Nanobody variants against a Clavibacter ATP-binding protein

The target is an ATP-binding protein from Clavibacter, possibly a single domain of it. Its sequence is: MTETTRSLTLQSPPDDVDAVHELVAGLWDERPDVGELDRMAFETALVELASNVIEHAGGGQGVTCVVSVTVDGGTMSARLRDGSEPGDFRLAPREMPGVDAESGRGLAMVQLLCDELTYERVGEENVWSVRRTRSEPEAP

The binder is a 116-residue nanobody that starts as: QLQLVESGGGLVQAGGSMRLSCAASGTGVPYETGWHRQAPGKQRELVAKIKGETTKYDDSVKGRFTISRDNTKNTVYLQMNSLKVEDTAVYYCAAVVLDGDLLLYWGQGTQVTVSS

Folding the sequences together gives this model.
Amino acid sequence: MTETTRSLTLQSPPDDVDAVHELVAGLWDERPDVGELDRMAFETALVELASNVIEHAGGGQGVTCVVSVTVDGGTMSARLRDGSEPGDFRLAPREMPGVDAESGRGLAMVQLLCDELTYERVGEENVWSVRRTRSEPEAP
Amino acid sequence: QLQLVESGGGLVQAGGSMRLSCAASGTGVPYETGWHRQAPGKQRELVAKIKGETTKYDDSVKGRFTISRDNTKNTVYLQMNSLKVEDTAVYYCAAVVLDGDLLLYWGQGTQVTVSS
């Protein structure tokens, strides 16, 4: 079973979600077998999750987050770890303001695009995990 | 712009069944579609989702609810069987559409009330 993993340490500020885009771009270079729709879906979910971590950590004061992404023949997964305090945003579905084309960003998007979205507090760290089953698994 | 319209909600006795519909109109073809629900005083939660032929359910509804799609009508259904009072909630249809980017749309919600 072929497995590819890449990691980065995101320090915001000055880093932003562009660092996540660059991380997954490197992943796609190593795994050209991942289809375009899977790439888009996973990257969108990961960026939404990373944005939530940055926005909520320390009330927007700053955060260090270790992002790890893994692709194998059947799944794509990621873990985001940060040392910020626990907050109220964890795994709670957020009420969407009104109905419009731009409503429903954030964790609802991740929940729809990924098979699993979990949060746990491990020691002094917040750990977010996501997993998406690939639409076109690696051939045997 | 995609519009999502839920229908099929109402009052049902515990143990009963109900089918919700989410009709999509406008531009864009939904890539992933799901049902969320929000009970009084609680936060909105994912109930079920469908992508192509693949489905996933929250553990609290597994075995009782079935999500399905009719591509000829551009409609996603949630068949709810063996309903319990705790299934009472406003049910919202949500869809992710690929239109250059991935965009999330919500319906207006439909009330489901399960009486004992």

The site is mostly helical, taking in target Leu37, Met40, Ala41 and Thr44 and much of the stretch from Gly104 to Leu113, with Asp115 and Arg132 on nearby strands. Both chains are numbered sequentially, without an antibody scheme. Every structure and effect here is computed, and none is measured. Each round alters the parent, meaning the best nanobody so far.

Round 1 makes K49R and L104D. In CDR2, Lys49 hydrogen-bonds to the backbone of target Gln111, Leu112 and Cys114, while CDR3's Leu104 rests on target Met109. What the pair does is cut predicted binding sharply, and the parent stays. The variant has no reliable pose. Putting a charge against methionine may be costly, but either substitution could be responsible.

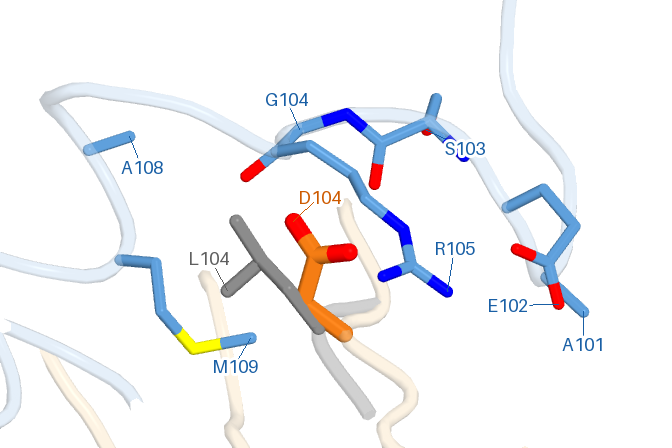
L104D laid onto the parent's pose near target Gly104, Arg105, Ala108 and Met109, with the old side chain gray, the new one orange and the target blue. Each close-up shows one of several predicted models, with close polar atoms joined by dashes; the text goes by what most predictions agree on, which may be fewer bonds.

Round 2 makes E32D and L103I. Glu32 in CDR1 touches target Leu113 and forms a salt bridge with Arg132, and Leu103 in CDR3 grazes target Arg105 and Met109. Modelling suggests essentially unchanged binding, so the parent is kept. The shorter Asp32 only brushes the target and Ile103 remains peripheral, which implies that the salt bridge is worth little overall.

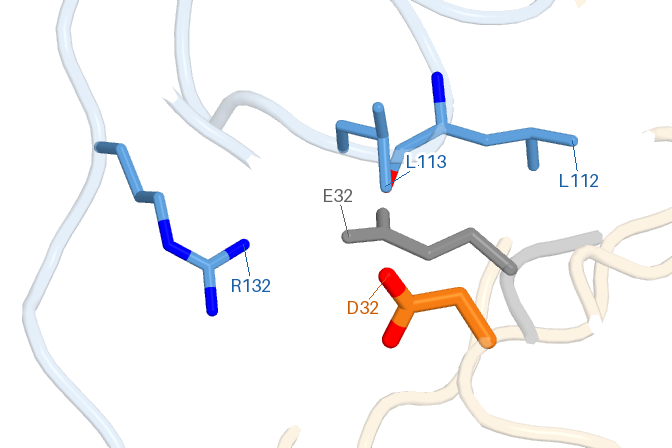
E32D beside target Leu112, Leu113 and Arg132.

Round 3 makes G100E and L102F in CDR3. Gly100 skims target Met40, while Leu102 lies against target Met40, Ala41, Thr44 and Leu113. Of parent and variant, the better predicted binder is the variant, which becomes the parent. Glu100 stays marginal, whereas Phe102 keeps the leucine's contacts and adds target Leu37 and Met109. The ring probably fills this hydrophobic patch more fully, though the two substitutions are not tested separately.

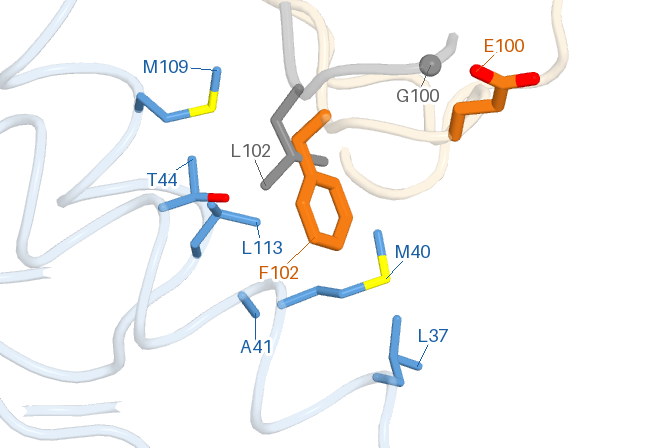
L102F and G100E with target Leu37, Met40, Ala41, Thr44, Met109 and Leu113.

Round 4 makes K56D and V96S. Lys56 in CDR2 forms a salt bridge with target Asp115, and Val96 in CDR3 sits on target Met109 and Leu112. Where both are made, predicted affinity falls steeply, and neither is kept. No dependable pose emerges. Repulsion between the aspartates and lost hydrophobic contact are both plausible causes.

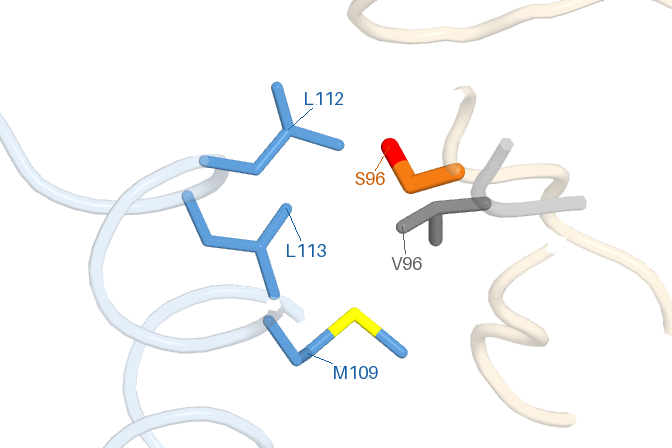
V96S with target Met109, Leu112 and Leu113.

Round 5 makes F102Y, at the ring lying between target Leu37, Met40, Met109 and their neighbours. What it does, basically, is reduce predicted binding, so phenylalanine stays. Tyr102 hydrogen-bonds to the backbone of target Leu37, but binder Tyr31 loses its contact with that residue. The bond may not repay the cost of burying a hydroxyl and disturbing a neighbour.

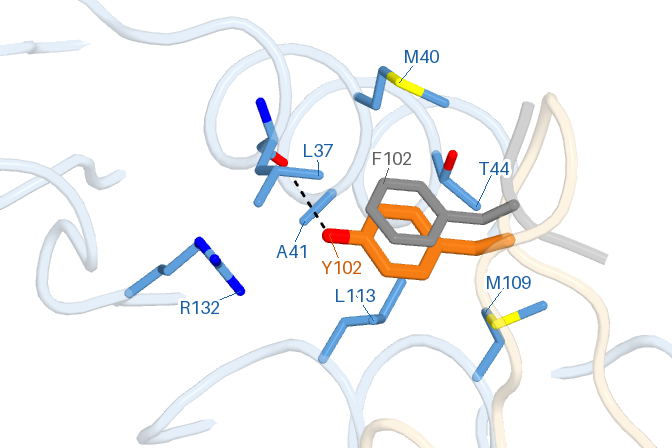
F102Y among target Leu37, Met40, Ala41, Thr44, Met109 and Leu113.

Round 6 makes V96I, where valine touches target Met109 and Leu112. The prediction is for much the same binding, and valine is retained. Ile96 also reaches target Leu113, but other contacts lapse, including that of binder Phe102 with target Thr44. Gains and losses seem to cancel.

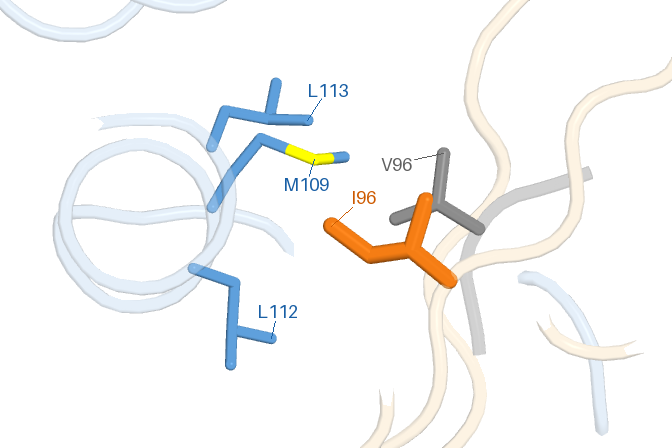
V96I against target Met109, Leu112 and Leu113.

Round 7 makes Y31F and K49E. Tyr31 in CDR1 leans on target Leu37 and Leu113, and Lys49 bonds to the target backbone around Leu112. Of the two designs, the parent is expected to bind better, and it stays. Phe31 keeps both leucine contacts, while Glu49 loses the hydrogen bonds. That loss is the likelier cause, since a carboxylate cannot donate to backbone carbonyls, but it is not isolated here.

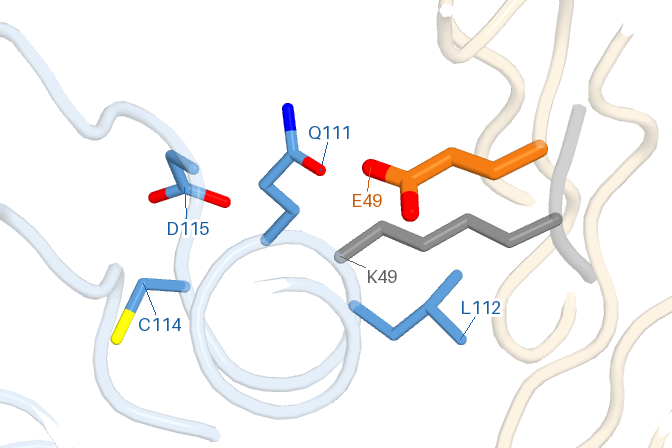
K49E near target Gln111, Leu112, Cys114 and Asp115.

Round 8 makes E32V. In the current parent, Glu32 lies against target Leu112. With this substitution, predicted affinity climbs steeply, and the variant becomes the parent. Val32 touches the same leucine, so new contacts do not explain the gain. Valine probably avoids the cost of stripping water from an acid beside a nonpolar surface, a cost that the earlier aspartate would not have removed.

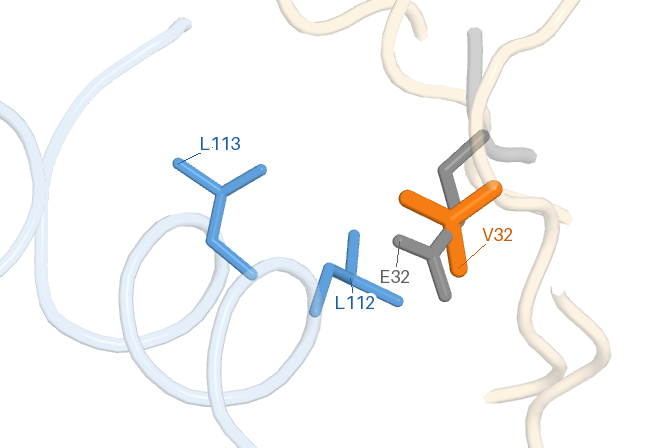
E32V beside target Leu112 and Leu113.

Round 9 makes L98M, at a CDR3 leucine that only grazes target Leu37 and Met40. What it does is leave predicted binding about as it was, and the parent stands. Met98 settles more closely on both residues, apparently for no net benefit.

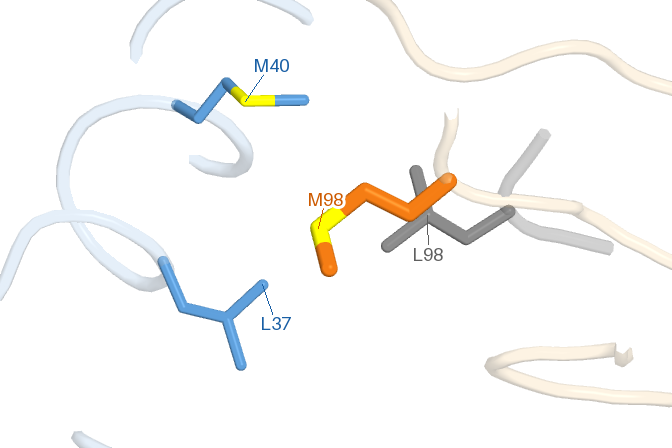
L98M with target Leu37 and Met40.

Round 10 makes V96E, again at the valine on target Met109 and Leu112. Modelling suggests poorer binding, so it is dropped. The nanobody shifts, with Glu96 meeting target Leu37 and Leu113 and forming a salt bridge with Arg132, while binder Tyr31 loses its hydrogen bond to that arginine. The charge seems to find a partner only by disrupting the existing fit.

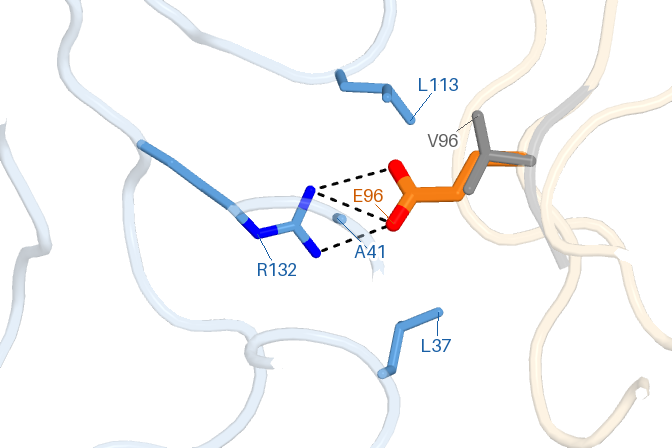
V96E with target Leu37, Ala41, Leu113 and Arg132, the parent laid onto the new pose.

Round 11 makes V32L and K51E. Val32 touches target Leu112, and Lys51 in CDR2 sits near the like charge of target Arg132. Between parent and variant, the better predicted binder is the parent, which is kept. Leu32 holds the same contact and Glu51 gains a salt bridge with the arginine, yet binder Tyr31 loses target Leu113. The larger leucine may crowd its neighbour, though either substitution could be at fault.

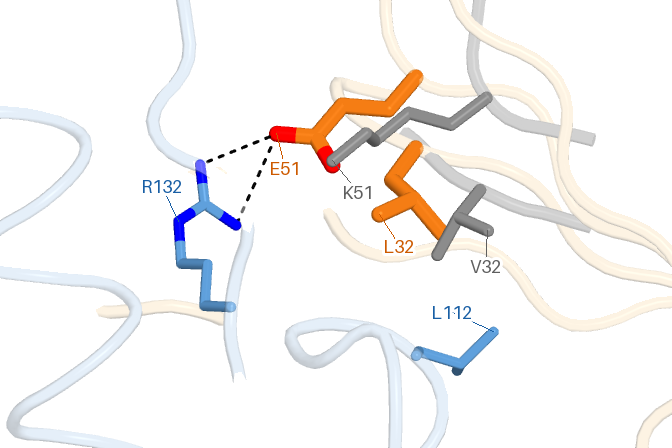
K51E and V32L with target Leu112 and Arg132.

Round 12 makes G28L in CDR1 and D101R in CDR3, at residues with no steady hold on the target. Where these are made, modelled affinity drops a long way, and the parent remains. Neither new side chain engages the target, but binder Tyr31 loses target Leu37, Leu113 and Arg132. An indirect change in loop shape is a possible reason.

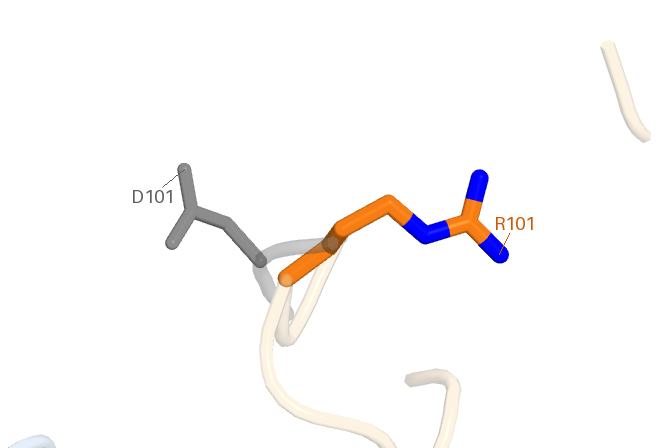
D101R, with no target residue near enough to draw.

Round 13 makes L98Q and L104Q. Leu98 brushes target Leu37 and Met40, and Leu104 now rests on target Gly104. What the pair does is greatly weaken predicted binding, so it is discarded. Gln98 touches target Leu37 and Gln104 target Met109, and binder Phe102 loses those same partners. Polar groups on either side may unsettle the ring.

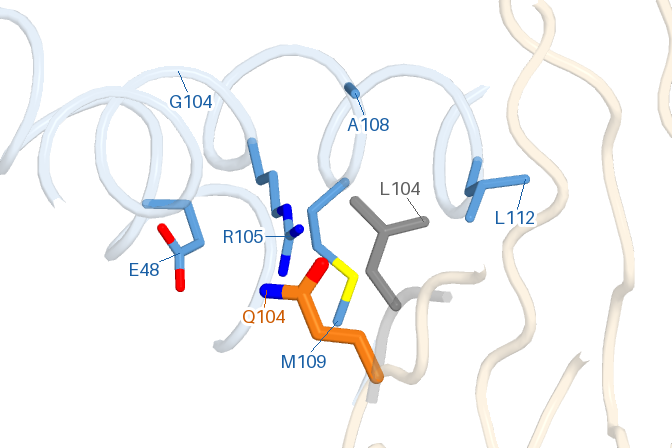
L104Q near target Gly104, Arg105, Ala108, Met109 and Leu112.

Round 14 makes E100M, where glutamate scarcely reaches target Met40. The calculation suggests about equal binding, and glutamate stays. Met100 is just as marginal, which probably explains why its chemistry matters so little.

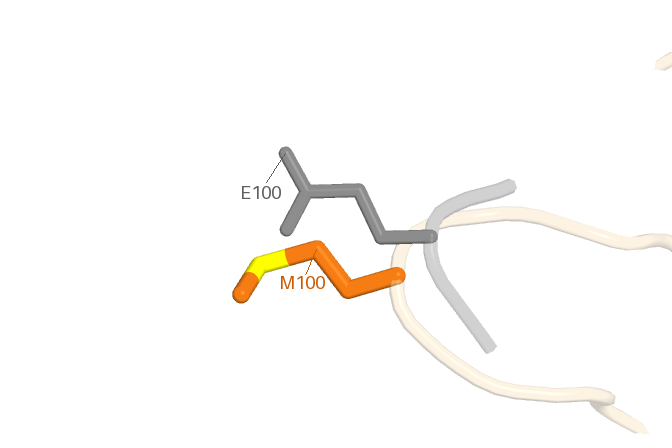
E100M, with no target residue close enough to show.

Round 15 makes F102Y in the parent carrying Val32, where Phe102 still spans the patch around target Leu37 and Met109. Of the two, the parent is predicted to bind better and is retained. Tyr102 again bonds to the backbone of target Leu37 as binder Tyr31 loses that leucine, supporting the idea that the hydroxyl intrudes.

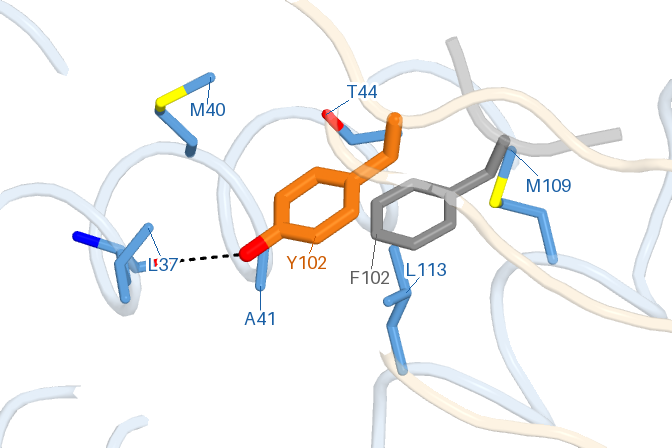
F102Y with target Leu37, Met40, Ala41, Thr44, Met109 and Leu113.

Round 16 makes L98V, at the leucine in light contact with target Leu37 and Met40. With valine there, predicted affinity is roughly preserved, and the parent is unchanged. Val98 rests on target Leu37, so the position appears to accept nonpolar side chains of several sizes.

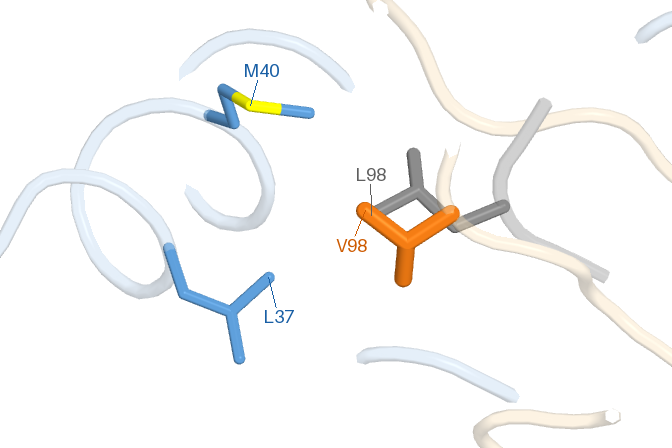
L98V beside target Leu37 and Met40.

The best design overall comes from round 8. It carries E32V, G100E and L102F and is predicted to bind far better than the start, with a confidently modelled interface. Its sequence is: QLQLVESGGGLVQAGGSMRLSCAASGTGVPYVTGWHRQAPGKQRELVAKIKGETTKYDDSVKGRFTISRDNTKNTVYLQMNSLKVEDTAVYYCAAVVLDEDFLLYWGQGTQVTVSS

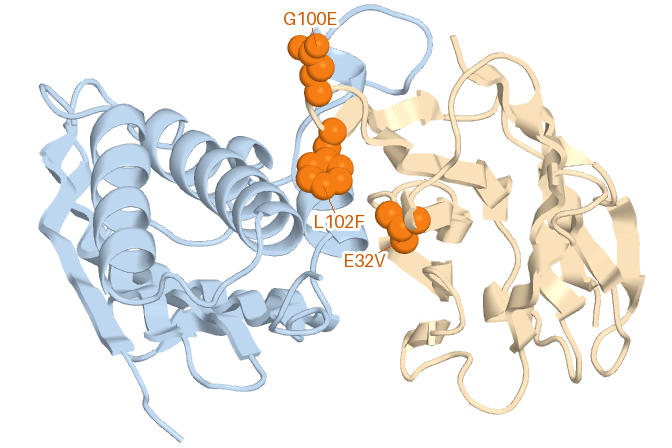
The final complex, with the target pale blue, the binder pale orange and the side chains from E32V, G100E and L102F as orange spheres.

The predictions favor a binder that covers this target's helices with nonpolar side chains: phenylalanine at 102 on the patch around target Leu37, Met40 and Met109, valine at 32 on target Leu112, and valine or isoleucine at 96. Binder position 98 accepts leucine, methionine or valine, and 100 takes glutamate or methionine. Paired substitutions suggest, less firmly, keeping binder Leu104 and the backbone hydrogen bonds made by Lys49. Binder Tyr31 also seems important, since several poorer variants loosen its hold on target Leu37, Leu113 or Arg132.

The predictions disfavor an acid at binder position 32 or 96, a hydroxyl on the ring at 102, and glutamines at 98 and 104 together. Loop residues that do not touch the target are not automatically safe to change. An added salt bridge or hydrogen bond brings no predicted gain here when the surrounding hydrophobic contacts suffer.